# Mutating a nanobody against a Providencia LuxR family transcriptional regulator

Target sequence: MDIESNRMEKISASVKLDLCNYFNWNDVDVNYNIIDIDEKKIYALSSDYEWQLIYWHHDMDLSLKERLFAGVQYWSNYSEAYQKILTKLDKGNKKIDFCNRYNNLFEIFSLNANHKVPYDHLLSLYRWRSIVSEYAYEKWSENKTVALPLRQKIELDETAPIICRGNEISNYIRFGQLSFSNKEVLTIRLLLSHRNINEISRIQGCSEEDEYIRVNNIKKKLNCEMVSQKECFSVMKDHGITLASLEKLMPIN

Starting nanobody, numbered sequentially along the chain: QVQLQESGGGLVQAGGSLRLTCALSERISSVGALGWFRQPPGKEREFVASLLSSGLVTHYTDSVKGRFTISRDNAENTLYLQMNSLKTEDTAVYYCAARSRLLLKRPEDVDYWGQGTQVTVSS

A model of the two together, with the target as the first chain:
Amino acid sequence: MDIESNRMEKISASVKLDLCNYFNWNDVDVNYNIIDIDEKKIYALSSDYEWQLIYWHHDMDLSLKERLFAGVQYWSNYSEAYQKILTKLDKGNKKIDFCNRYNNLFEIFSLNANHKVPYDHLLSLYRWRSIVSEYAYEKWSENKTVALPLRQKIELDETAPIICRGNEISNYIRFGQLSFSNKEVLTIRLLLSHRNINEISRIQGCSEEDEYIRVNNIKKKLNCEMVSQKECFSVMKDHGITLASLEKLMPIN
Amino acid sequence: QVQLQESGGGLVQAGGSLRLTCALSERISSVGALGWFRQPPGKEREFVASLLSSGLVTHYTDSVKGRFTISRDNAENTLYLQMNSLKTEDTAVYYCAARSRLLLKRPEDVDYWGQGTQVTVSS
């Protein structure tokens, strides 16, 4: 299947018409991708057909592997393969990937927003992922020839845990180059909710000493060991780490 | 309505070079894709080259790859076709074309045509 088809262009126009109640197209574009490692196929849906043409024309899919990590990744942190083209596009746009892994299948929900859109608002749009997913599968079932080739060879780590929607266990959640365990994510949520180490350790089921170590490790990752807690929260926000983003990506019962 | 006006055609010897120019009545950003088609003597109009209005995606028919370069100047609302290493087979009327959508491959894809400019390559 070639990305350069009238059908792919028509699908992108349909996204804008059918999903306009969920996204303001003056502010943001959406991409939804399923990468099937076993079948070596990519299924793509986009509100921005021109971006799809640019992406494939410049062989950016040959660097797809760096995008295949569960969690949140910012395109500004991707390698030179991506930066070479991004610097030629509208400056200051915020591009974010939300990636989930289901065995040998990856789901990437992507947002590209005007530089004026706050990160908190952009991250909140993840709430519509399930609607975009359902729409994408409907469009793909209507035309079985929309699959694109997975041209990059990708080897999966068999020891990596499997993430499923809602109830599945994940070892790590990423925010750009930062990676946090499930226990670290829970600690961050509780710190952002103004809980002290005593309360957090009881919730985590660990000693206060163990929780103190975890908090220090979090601060080391954020490079904020030497700053106030208020400033550390500001650093977290700059990386997209907020109560809203953590609840969307890793619900806590 | 977008109006397109070609210029720069003429007679040139094989191996020579020529640059075609197409002036647009509107901003280049008002269309999705721009391109060049040509009609050789006694043949149907055929695709030569295309460019997304952003300038980031270009396509060429196989017979001109490496010899022709499509480009644009947003400030001057102008599309160019630089033709190098010309062959007698390149003799044709060359047409500037534009489309509101992004895929520009066939004559039926074109929303707006220019008047055409004659290119003649002598041996």

All structures and effects on binding are computed, and none has been tested experimentally.

## Step 1: L102→Y

Binder L102, in CDR3, rests against target Y49, E50 and L53, and its backbone hydrogen-bonds to target E9. On a first estimate, L102→Y seems neutral for binding, so leucine stays. Tyrosine keeps only the E9 and E50 contacts, while binder R99 and L103 gain bonds to E9, perhaps offsetting the lost packing.

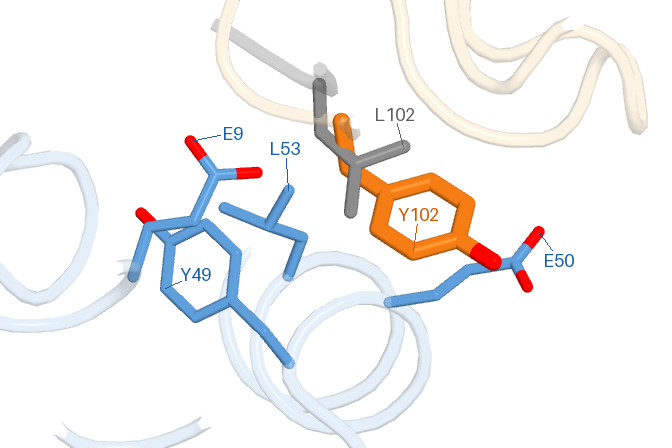
L102→Y near target E9, Y49, E50 and L53, with the old side chain gray, the new one orange and target residues blue. These views use one predicted model apiece and draw its polar contacts as dashes; some don't hold up in repeat predictions, and the text doesn't count them.

## Step 2: K105→H

Binder K105, in CDR3, forms a salt bridge with target E4. In silico, K105→H should lower affinity, and it is dropped. Histidine makes no stable contact, and binder H59 also loses E4. A shorter, mostly uncharged side chain probably cannot hold this carboxylate.

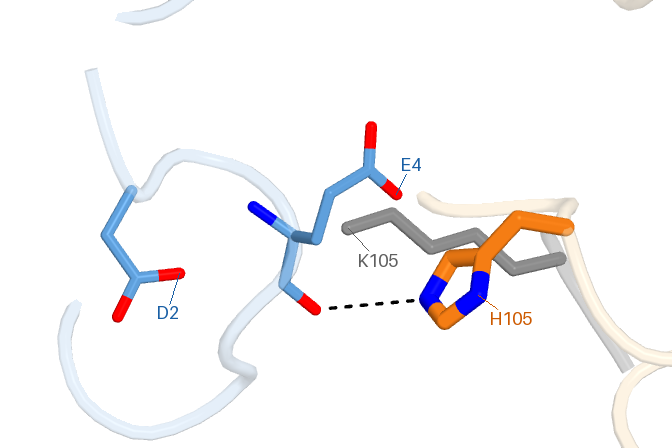
K105→H beside target D2 and E4.

## Step 3: V57→L

Binder V57, in CDR2, sits against target L53, I54 and H57. With V57→L, the predicted interaction is weaker than that of the working design, so valine stays. Leucine loses I54, and neighboring binder L56 loses its backbone bond to target H58, suggesting that the larger side chain displaces the loop.

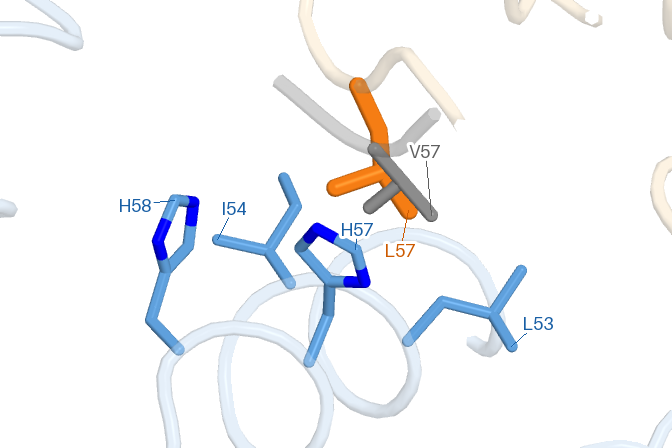
V57→L among target L53, I54, H57 and H58.

## Step 4: H59→M

Binder H59, in CDR2, hydrogen-bonds to target E4. H59→M is predicted to help binding and enters the working design. Methionine lies against both E4 and target L53, which may suit a flexible, nonpolar chain. Binder R99 and L103 also gain bonds to target E9, although these appeared without benefit in step 1.

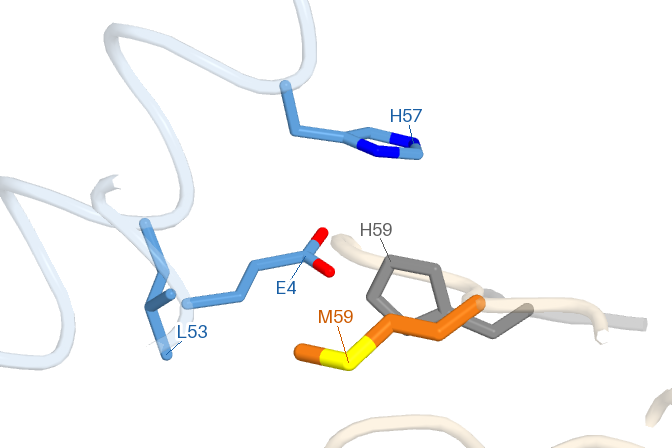
H59→M near target E4, L53 and H57.

## Step 5: V57→T + K105→V

Binder V57 touches target L53, I54 and H57, while binder K105 pairs with target E4. In silico, the two mutations should lower affinity sharply, and both are rejected. The model finds no reliable binding geometry. Added polarity on a hydrophobic patch and the lost charge are both plausible causes.

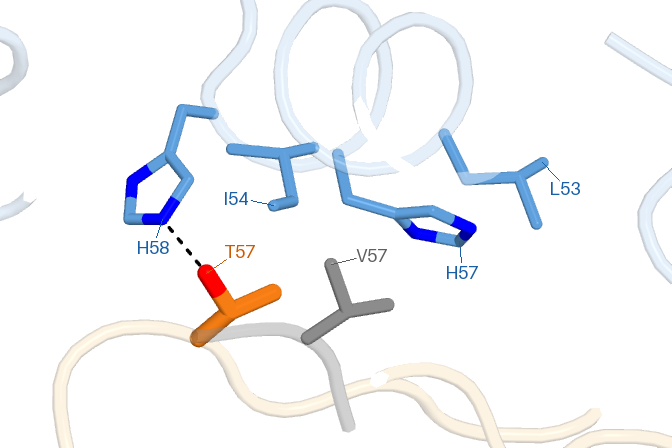
V57→T near target L53, I54, H57 and H58.

## Step 6: L56→M + T58→R

In CDR2, binder L56 contacts target I54 and K88 and bonds through its backbone to target H58; binder T58 has a backbone bond to target H57. With both mutations, the modeled interaction is stronger, and the working design adopts them. M56 keeps leucine's contacts and adds target L89, R58 only grazes H57, and binder R106 gains a hydrogen bond to target N6. Methionine's reach may help, but neither mutation can be credited alone.

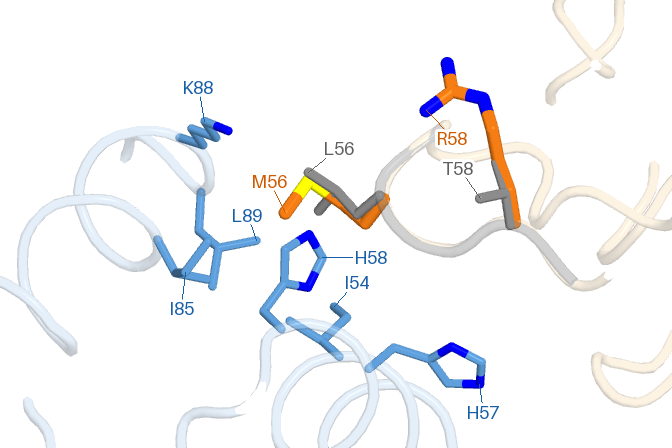
L56→M + T58→R near target I54, H57, H58, K88 and L89.

## Step 7: S54→N + R58→A

Binder S54, in CDR2, hydrogen-bonds to target E50, and binder R58 brushes target H57. The pair is predicted to hurt binding badly and is discarded. No dependable complex emerges. Asparagine may fit poorly in serine's place, or R58 may matter more than its contacts suggest.

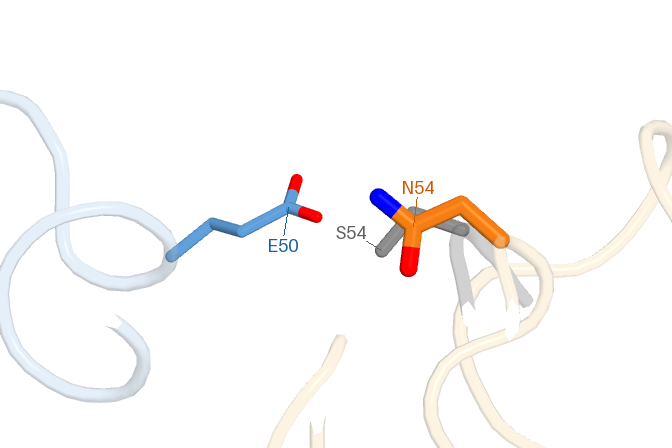
S54→N beside target E50, overlaid on the earlier design's pose.

## Step 8: R58→F + R106→S

Binder R58 skims target H57, and binder R106, in CDR3, hydrogen-bonds to target N6. In silico, replacing both should greatly lower affinity, so the arginines stay. Again the binder cannot be placed with confidence. This step and the previous one both remove R58, but neither isolates its role.

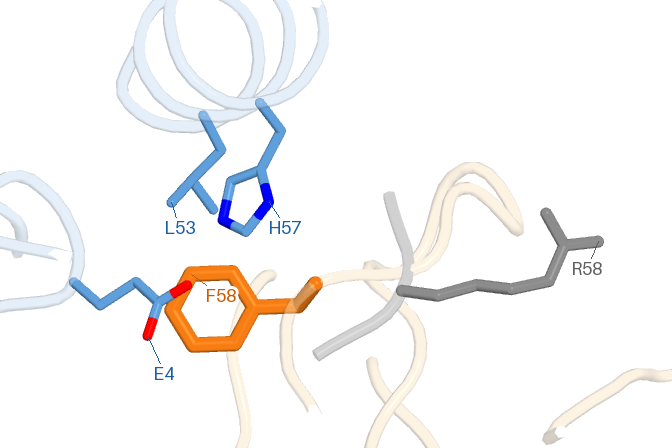
R58→F near target E4, L53 and H57, overlaid on the earlier design's pose.

## Step 9: L103→I + D109→N

In CDR3, binder L103 contacts target E4, S5 and N6, with a backbone bond to target E9; binder D109 hydrogen-bonds to N6. The double mutant's predicted interaction is weaker than the working design's, and it is set aside. The binder docks differently, with I103 against target Y49 and E50 and N109 making no lasting contact. Either altered branching or lost charge could unsettle the loop.

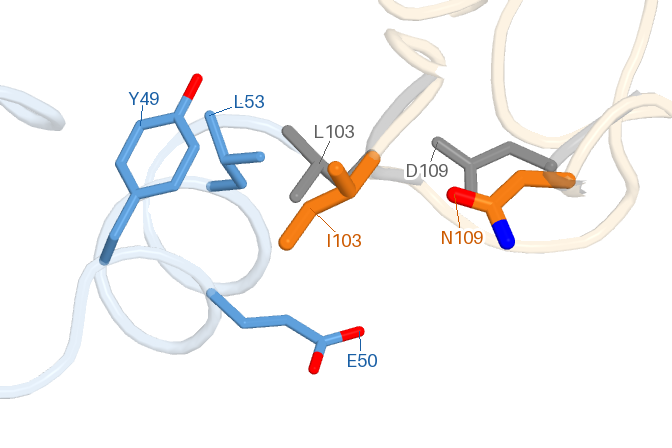
L103→I + D109→N near target Y49, E50 and L53, with the earlier binder overlaid on the new pose.

## Step 10: L52→R

Binder L52, in CDR2, lies against target E50 and L53. L52→R is expected to damage binding severely and is rejected. No credible pose results. Although arginine could in principle pair with E50, a long, charged chain probably fits poorly here.

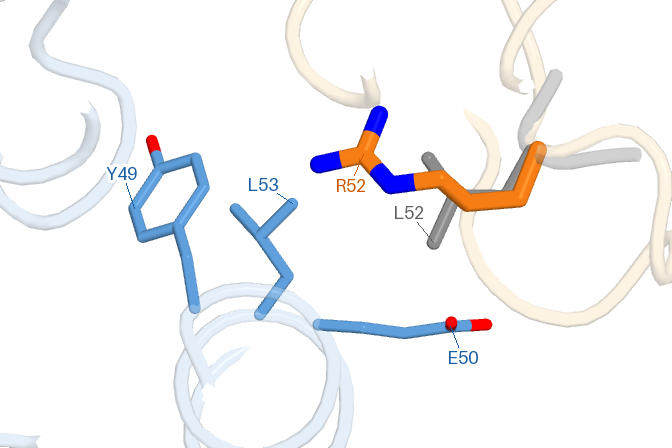
L52→R near target Y49, E50 and L53, overlaid on the earlier design's pose.

## Step 11: R106→A

Binder R106 hydrogen-bonds to target N6. In silico, R106→A should lower affinity, so arginine remains. Alanine has no persistent contact, and binder D109 loses N6 too, suggesting that the two polar side chains hold this asparagine together.

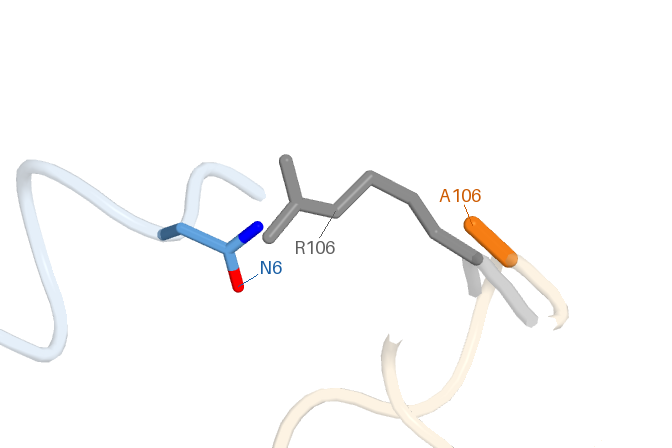
R106→A beside target N6.

## Step 12: L102→Y

Binder L102 now touches target Y49 and E50 and retains its backbone bond to target E9. With L102→Y, the computed interaction is stronger, and tyrosine joins the working design. It keeps E9 and E50, while binder L103 picks up Y49, binder R106 packs against target N6, and binder L52 loosens its contacts. The same mutation was neutral in step 1, so its benefit apparently depends on the intervening CDR2 changes.

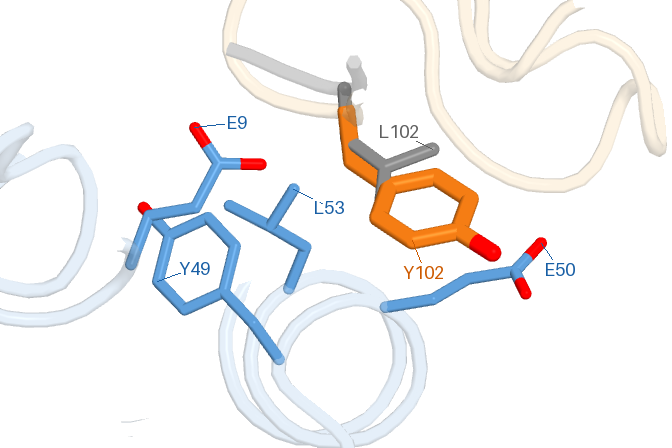
L102→Y near target E9, Y49, E50 and L53.

## Step 13: L103→W

Binder L103 contacts target E4, S5, N6 and Y49, and its backbone bonds to target E9. L103→W is predicted to hurt binding greatly and is dropped. Tryptophan preserves all these contacts, but binder R106 and D109 both lose N6. The bulky ring may push them away.

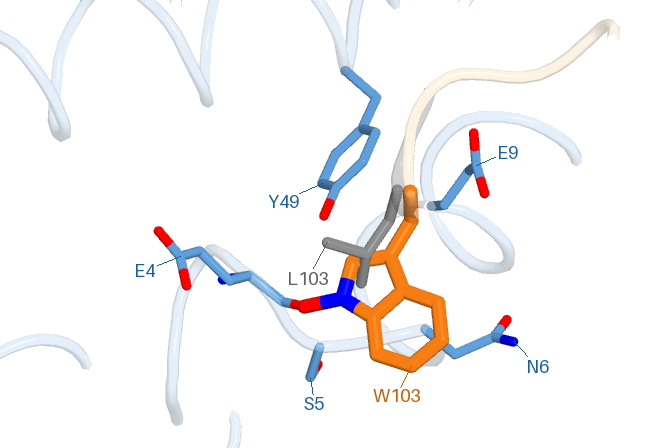
L103→W among target E4, S5, N6, E9 and Y49.

## Step 14: S54→K + M59→W

Binder S54 hydrogen-bonds to target E50, and binder M59 spans target E4, L53 and H57. In silico, the pair should lower affinity steeply, and neither is kept. K54 forms salt bridges with target E50 and D90, and W59 bonds to E4 but leaves H57. Meanwhile, binder M56 loses its bond to target H58 and binder V57 loses L53. The added bulk may unseat CDR2, outweighing the new polar contacts.

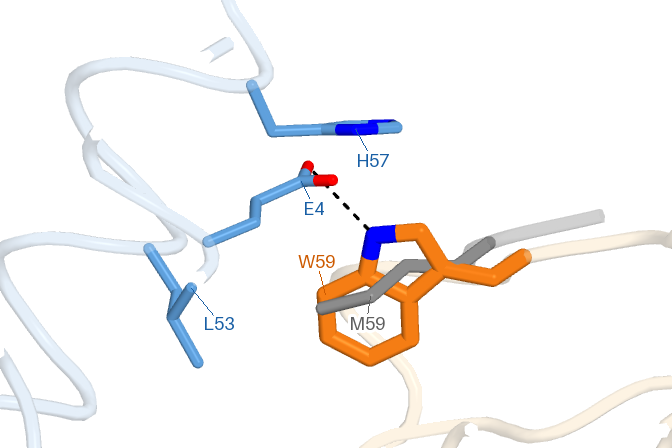
M59→W near target E4, L53 and H57.

## Step 15: L52→T

Binder L52 now only grazes target E50, L53 and I54. With L52→T, the predicted interaction is far weaker than the working design's, so leucine stays. Threonine hydrogen-bonds to E50, yet binder R106 loses target N6. The local contacts do not explain so large a drop; since arginine also fares badly, leucine may support the loops' shape.

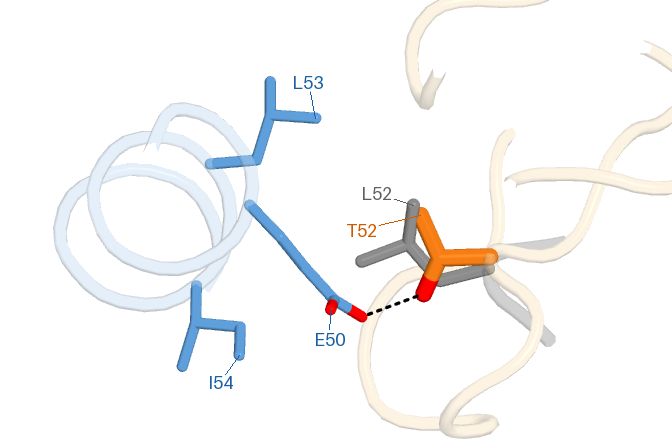
L52→T near target E50, L53 and I54.

## Step 16: D109→W

Binder D109 hydrogen-bonds to target N6. D109→W is expected to hurt binding and is discarded. Tryptophan rests on target S5 and N6, but both its predecessor's bond and that of binder R106 disappear. Packing seems a poor substitute for this polar pair.

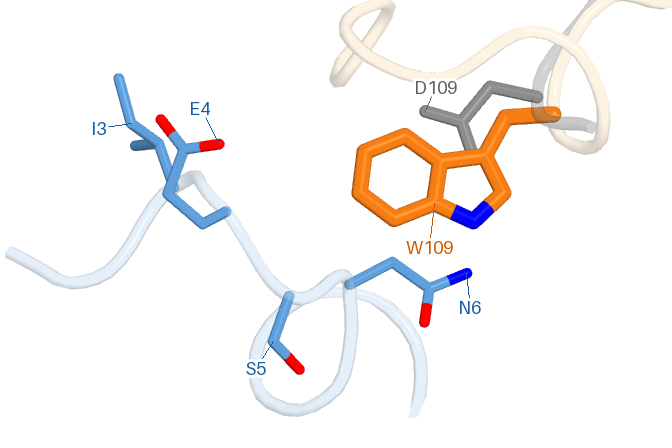
D109→W near target I3, E4, S5 and N6.

## Step 17: Y102→F

Binder Y102 lies against target E50, with its backbone bonded to target E9. In silico, Y102→F should leave affinity about unchanged, and tyrosine is retained. Phenylalanine makes the same contacts, suggesting that the hydroxyl contributes little.

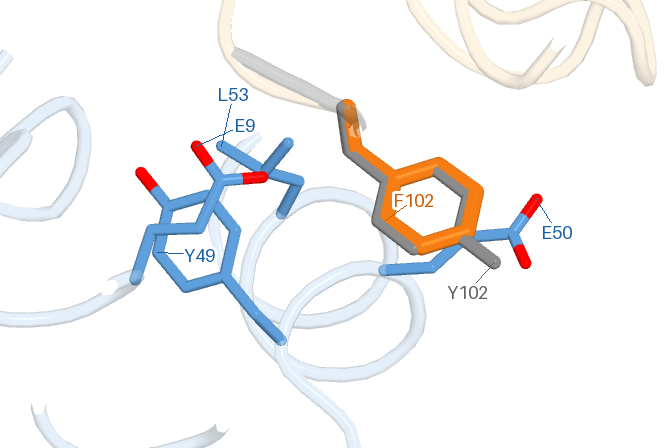
Y102→F near target E9, Y49, E50 and L53.

## What the predictions favor

The best design carries L56→M + T58→R + H59→M + L102→Y. Its interface is modeled with confidence, and it is predicted to bind far better than the starting nanobody.

Final sequence: QVQLQESGGGLVQAGGSLRLTCALSERISSVGALGWFRQPPGKEREFVASLLSSGMVRMYTDSVKGRFTISRDNAENTLYLQMNSLKTEDTAVYYCAARSRYLLKRPEDVDYWGQGTQVTVSS

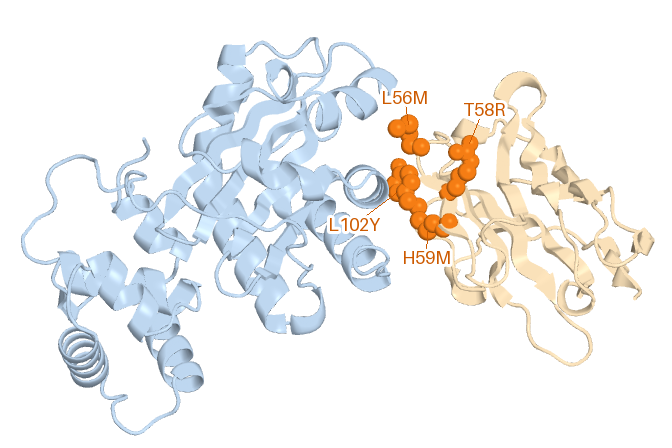
The final complex, with the target pale blue, the binder pale orange and the side chains that differ from the start as orange spheres.

In CDR2, the predictions favor moderately sized nonpolar side chains against target L53, I54 and H57: valine at binder position 57, methionine at 59, and leucine nearby at 52. Binder M56 extends this surface toward target K88 and bonds through its backbone to target H58. S54 and R58 are worth keeping, although neither is varied alone.

In CDR3, they favor positive charges at binder positions 105 and 99, facing target E4 and E9, and the polar pair R106 and D109 at target N6. Binder positions 102 and 103 both bond to E9 through the backbone. With CDR2 as above, 102 suits an aromatic ring against target E50, while 103 suits leucine.

The changes to avoid are extra bulk at binder positions 57, 103 and 109, polar replacements for L52, and loss of the K105 charge. New hydrogen bonds or salt bridges bring no predicted gain in the variants that sacrifice the existing bonds to target N6 or H58.